Client: What surface of the tail terminator does this minibinder cover?

The target sequence: MSEFVPPYQSRRDTIVAFLQSRPELHALGLPEEDSVYQADTTMSPETKPFIVVRMGETEAQLASSSAQPGDLWTYDEFGDYNRASKITKEALRLLAEFLVDVPTADGRLSQVSDRGVGADLADDGFDALVIPGHFAAIGNGS

The starting binder, 65 residues long: SMTKEEKKAKAKFLRKNIKAMKGYIKQWKRDIAAETDKKAIETFTEWVEETQGKIKRYKQRIKEL

Consultant: Its two helices cover a target loop around L62 and S64, a strand surface including Q111 and I138, and a patch running from A96 to D101. The structures and binding outcomes here are all computed, with no affinity measurements behind them. Each variant is compared with the working design, meaning the best so far.

Client: Do W28I and E35I together weaken binding?

Consultant: Yes, they are predicted to weaken it greatly. In the binder's first helix, W28 rests against target L62 and I138 and hydrogen-bonds to S65. Isoleucine, smaller and unable to make that bond, keeps only L62. Binder loop residue 35 also slips almost out of reach of target L62. Losing the tryptophan ring plausibly hurts, but the two effects can't be separated.

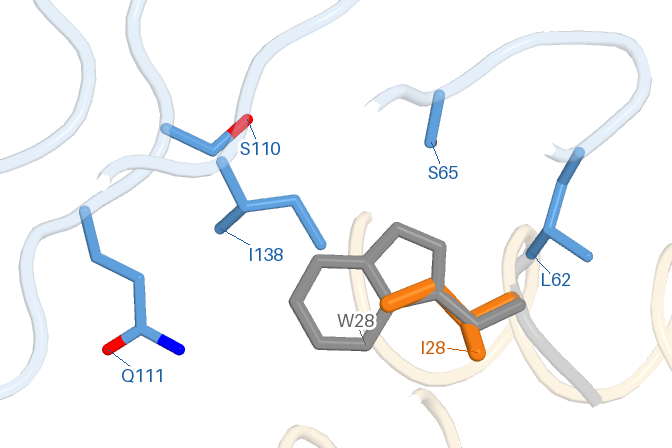
W28I is shown near target L62, S65 and I138, with the old side chain gray, the new one orange and target residues blue. In every panel, a dashed line is a polar contact in that particular model; some don't hold up in repeat predictions, and the text doesn't count them.

Client: Does the D31S, W47R variant still hold onto the target as well as before?

Consultant: No, it is expected to hold on far less well, and its placement is too uncertain to describe new contacts. Binder D31 normally hydrogen-bonds to target S64, while W47, in the second helix, lies across target strand residues including V112 and I138. That partly nonpolar surface may suit a charged arginine poorly, and serine may be too short to replace aspartate.

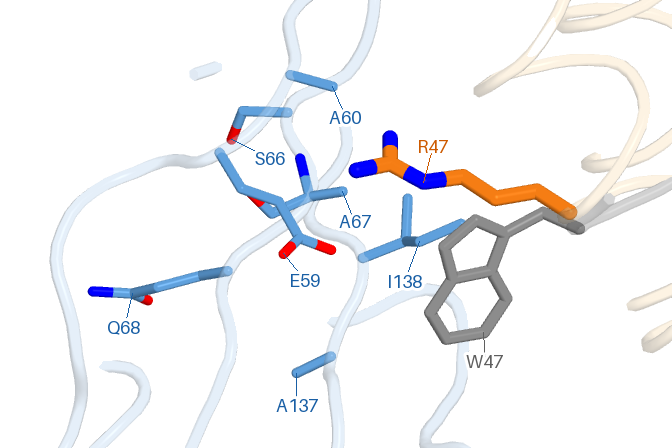
W47R is shown near target A67, A137 and I138, with the variant laid onto the working design's pose.

Client: So if I introduce I32V, does binding go down?

Consultant: No, predicted binding goes up. This first-helix residue loses a carbon but still meets target L62, and binder F13 gains contact with target M1. Those contacts don't clearly explain the improvement. I32V joins the working design.

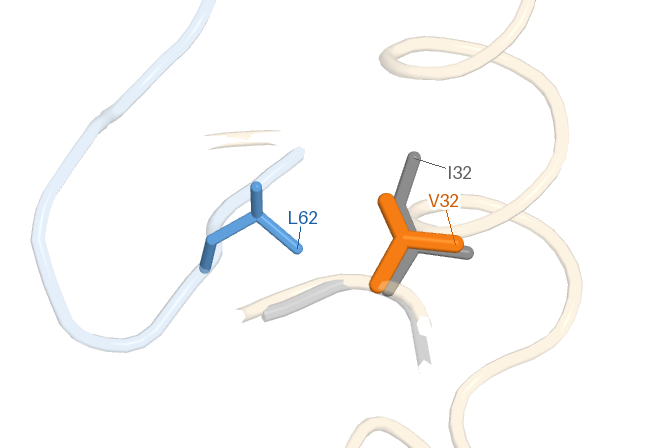
I32V is shown beside target L62.

Client: Do F13V and A40D cost us anything in binding?

Consultant: Yes, some modelled binding is lost. In the first helix, F13 touches target M1 and F98, whereas valine finds no lasting partner. In the second, A40 only grazes the target, while aspartate meets target A60 and Q61 and hydrogen-bonds to the Q61 backbone. The new bond may not repay the cost of pulling a charge from water, though either mutation could be responsible.

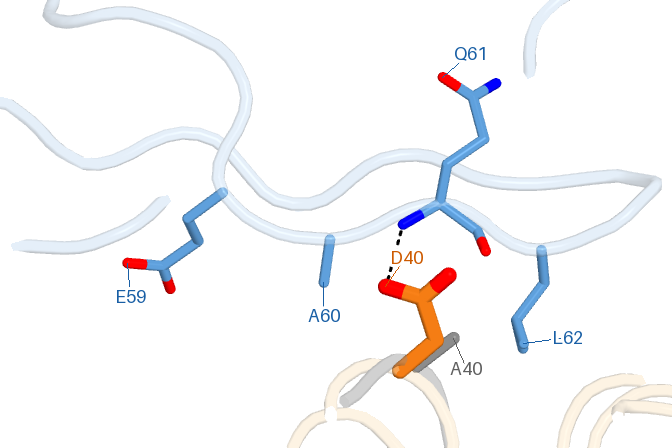
A40D is shown with target A60, Q61 and L62.

Client: I'm thinking about Q27L with Y58N. Worth it?

Consultant: Not for binding; little change is expected. Leucine in the first helix stays against target S64 but loses glutamine's hydrogen bond. Asparagine in the second gives up tyrosine's bond to the target E97 backbone. Those bonds may be worth little here, or binder E50's new packing against target S113 may compensate. Neither mutation is kept.

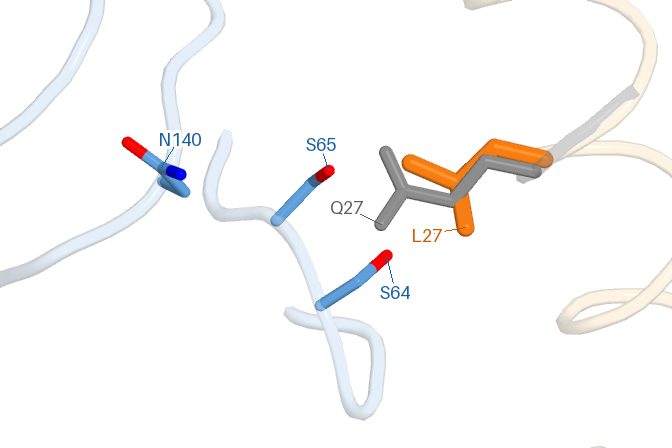
Q27L is shown with target S64, S65 and N140.

Client: Do F44S and K54H weaken binding?

Consultant: Yes, the prediction is that they do. Both sit in the second helix. F44 spreads over the target's L62 loop and I138, while serine reaches only L62. K54 hydrogen-bonds to target Q111 and the A96 backbone, while histidine just brushes Q111. Binder W47 also loses part of its strand contact. Reduced reach at either position could explain the drop.

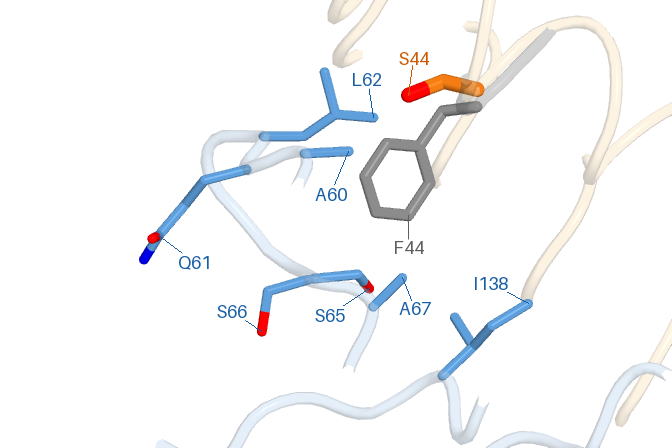
F44S is shown with target A60, L62, A67 and I138.

Client: Does the W28K, V32I variant hold on as well as the working design?

Consultant: No, its computed hold is far weaker, and no reliable bound arrangement emerges. V32I undoes the earlier gain beside target L62, and W28K replaces the ring that meets target L62, S65 and I138 with a flexible, charged chain. Since the starting binder accommodates I32, lysine is the likelier cause, though it isn't tested alone.

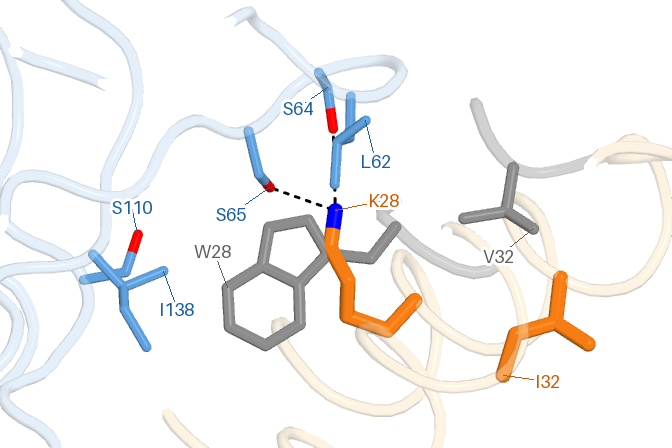
W28K and V32I are shown with target L62, S65 and I138.

Client: If I introduce N17L by itself, does binding go down?

Consultant: Yes, it is predicted to drop. Asparagine and leucine at this first-helix position both lean on target V100, and no other contacts change. Leucine would seem a natural partner for valine, so the contacts leave this result unexplained.

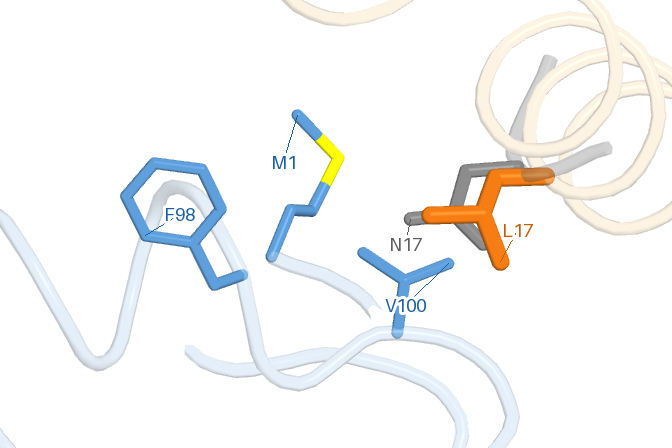
N17L is shown with target M1, F98 and V100.

Client: Does F44Y cost us anything?

Consultant: No cost is predicted; binding holds. Tyrosine keeps target L62 and hydrogen-bonds to the A63 backbone, but gives up phenylalanine's wider coverage. The binder shifts, bringing its T43 and W47 against target L62 and taking F13 off target M1 and F98. Gains and losses apparently balance, and F44 stays.

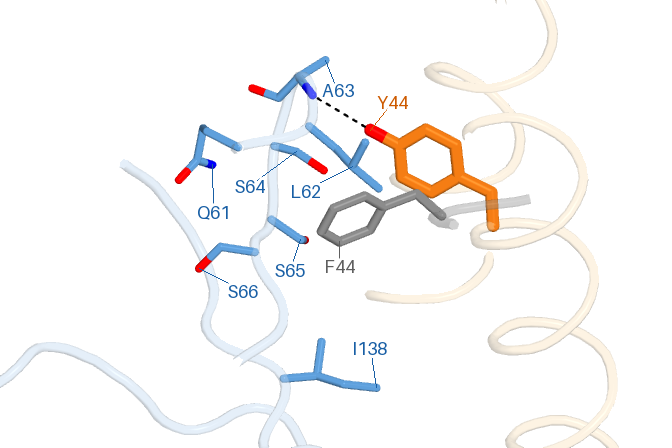
F44Y is shown with target L62, A63 and I138.

Client: What about E35D with A40L? Worth it?

Consultant: Probably not; binding is predicted to fall. Leucine at binder position 40 makes firmer contact with target A60 and L62, but the shorter aspartate at 35 hardly reaches L62, and binder V32 loses it. Added bulk, lost reach or both may upset the fit around this loop.

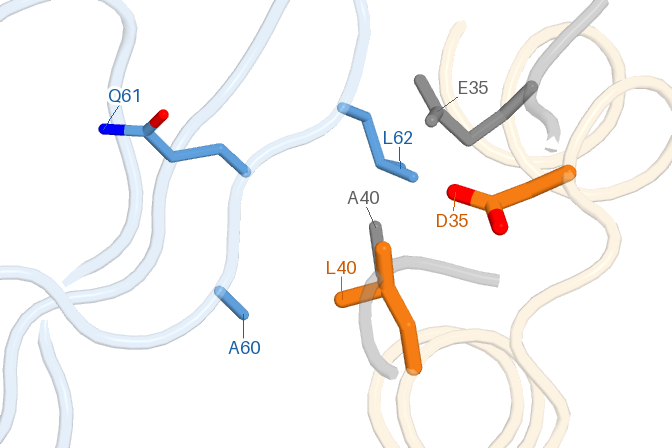
A40L and E35D are shown with target A60, Q61 and L62.

Client: Does E35Q alone weaken binding?

Consultant: Yes, in the prediction it does. Glutamine still touches target L62, though binder W28 loses that residue and binder Y24 loses target N140. Because glutamine is about the size of glutamate, the charge may matter, but no salt bridge from E35 to the target explains why.

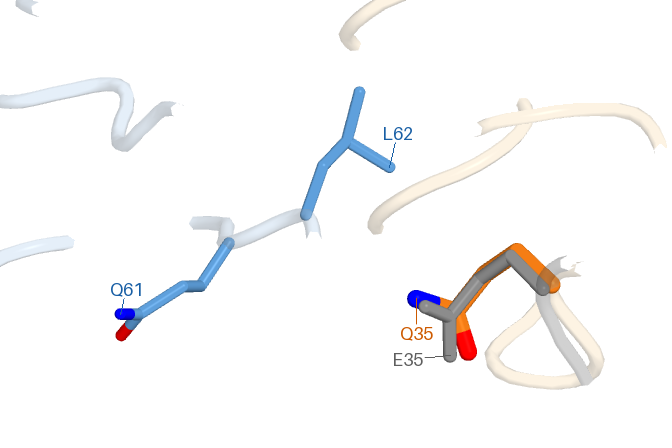
E35Q is shown with target Q61 and L62.

Client: Does the F13V, Y58H variant still hold onto the target as well?

Consultant: Yes, and it is predicted to hold even better. Histidine preserves the hydrogen bond to the target E97 backbone and adds contact with F98, while valine trades target M1 and F98 for E3. Elsewhere, binder W28 moves from target L62 and I138 to Q111. The compact histidine may fit its site better, but neither mutation is isolated. Both enter the working design.

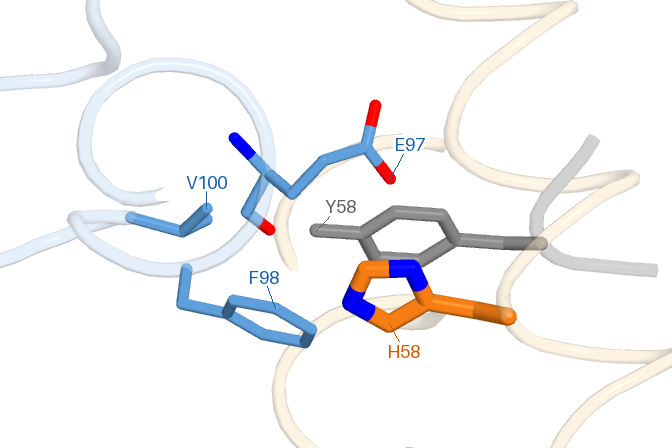
Y58H is shown with target E97, F98 and V100.

Client: So if I add D31E and K54I, does binding go down?

Consultant: Yes, computed binding drops sharply. Glutamate actually extends binder position 31's contacts along target L62, A63 and S64. Isoleucine sits against target A96 and E97 but cannot make lysine's hydrogen bonds to Q111 and the backbones of A96 and V112. Together with the K54H variant, this suggests that lysine's long reach and amino tip matter, although each case includes another mutation.

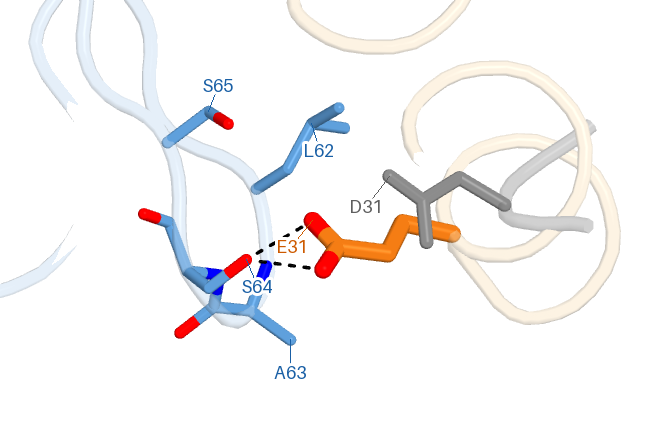
D31E is shown with target L62, A63 and S64.

Client: Do Y24H and Q27S cost us any binding?

Consultant: No, modelled binding stays about level. In the first helix, histidine gives up tyrosine's contacts with target D101 and N140, keeps S110 and hydrogen-bonds to Q111. Serine loses glutamine's bonds to target S64 and N140, while binder W28 regains target I138. It looks like an even exchange, and the pair isn't carried forward.

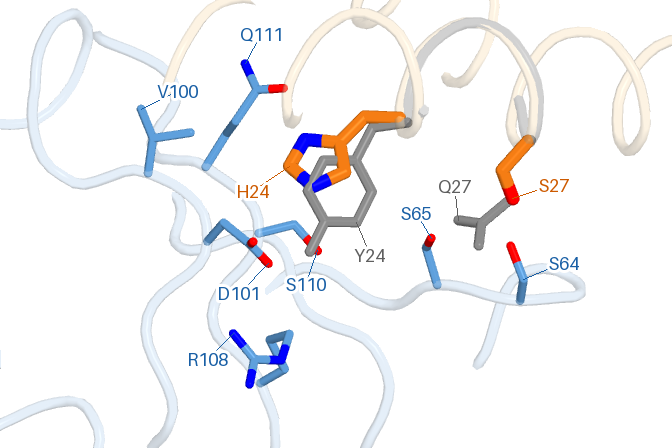
Y24H and Q27S are shown with target S64, D101, S110 and Q111.

Client: I'm considering W28Y with R57T. Worth it?

Consultant: Probably not; weaker binding is expected. Tyrosine hydrogen-bonds to target Q111 but loses tryptophan's bond to S65. In the second helix, the short, neutral threonine loses arginine's salt bridge to target E97. Either loss could account for the decline.

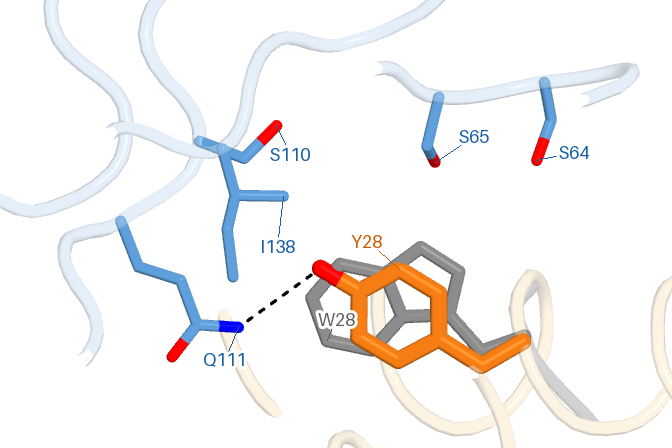
W28Y is shown with target S65, Q111 and I138.

Client: Do N17L and Y24H together weaken binding?

Consultant: No, they are predicted to strengthen it, and both are kept. Leucine now meets target F98 as well as V100, and binder M21 joins it at V100, forming a small nonpolar cluster. Histidine again swaps a hydrogen bond to target D101 for one to Q111. Since N17L alone fares worse earlier and Y24H with Q27S is neutral, the benefit may depend on their pairing or on the surrounding residues.

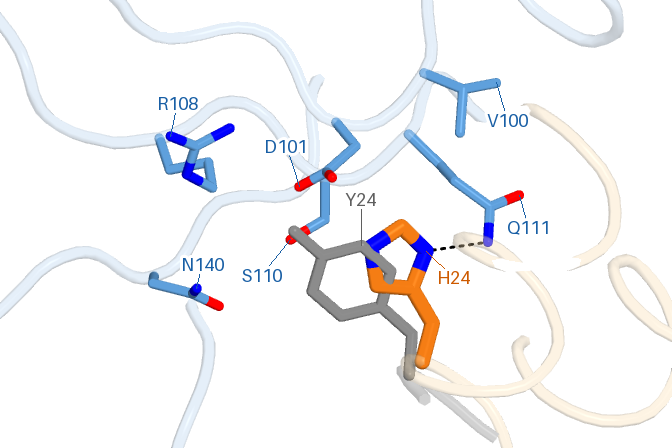
Y24H is shown with target D101, S110 and Q111.

Client: Which design comes out best overall?

Consultant: The one carrying F13V, N17L, Y24H, I32V and Y58H. Its predicted binding is far better than the starting binder's, and its interface is modelled with confidence.

Its sequence: SMTKEEKKAKAKVLRKLIKAMKGHIKQWKRDVAAETDKKAIETFTEWVEETQGKIKRHKQRIKEL

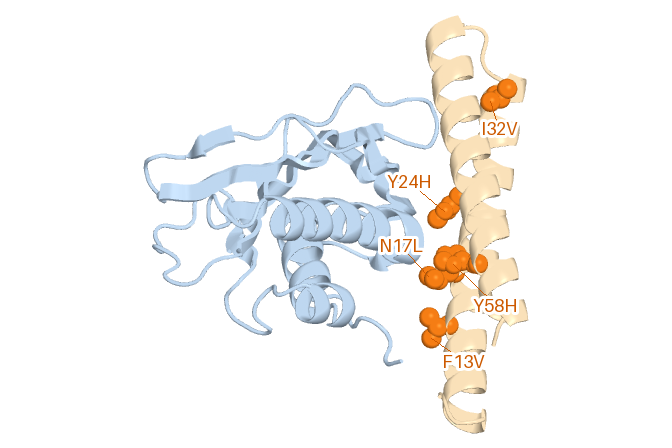
The final complex is shown with the target pale blue, the binder pale orange and the side chains that differ from the start as orange spheres.

Client: So what does this target want from a binder?

Consultant: The predictions favor an aromatic core of binder W28, F44 and W47 against the target's L62 loop and I138. Tyrosine is tolerated at 44, but every variant replacing either tryptophan fares worse, always alongside another mutation. Around that core they favor polar groups with suitable reach: binder D31 for target S64, H24 for target Q111, and K54 for target Q111 and the nearby backbone. Binder R57 and R61 supply positive charge for target E97, and H58 bonds to its backbone.

They also favor valine at binder position 32 and glutamate at 35, although neither keeps a steady target contact in the final complex. Binder V13 with H58, and L17 with H24, are supported as pairs. The predictions argue against putting charged or small residues in the aromatic core, shortening K54, or assuming that an extra contact means tighter binding.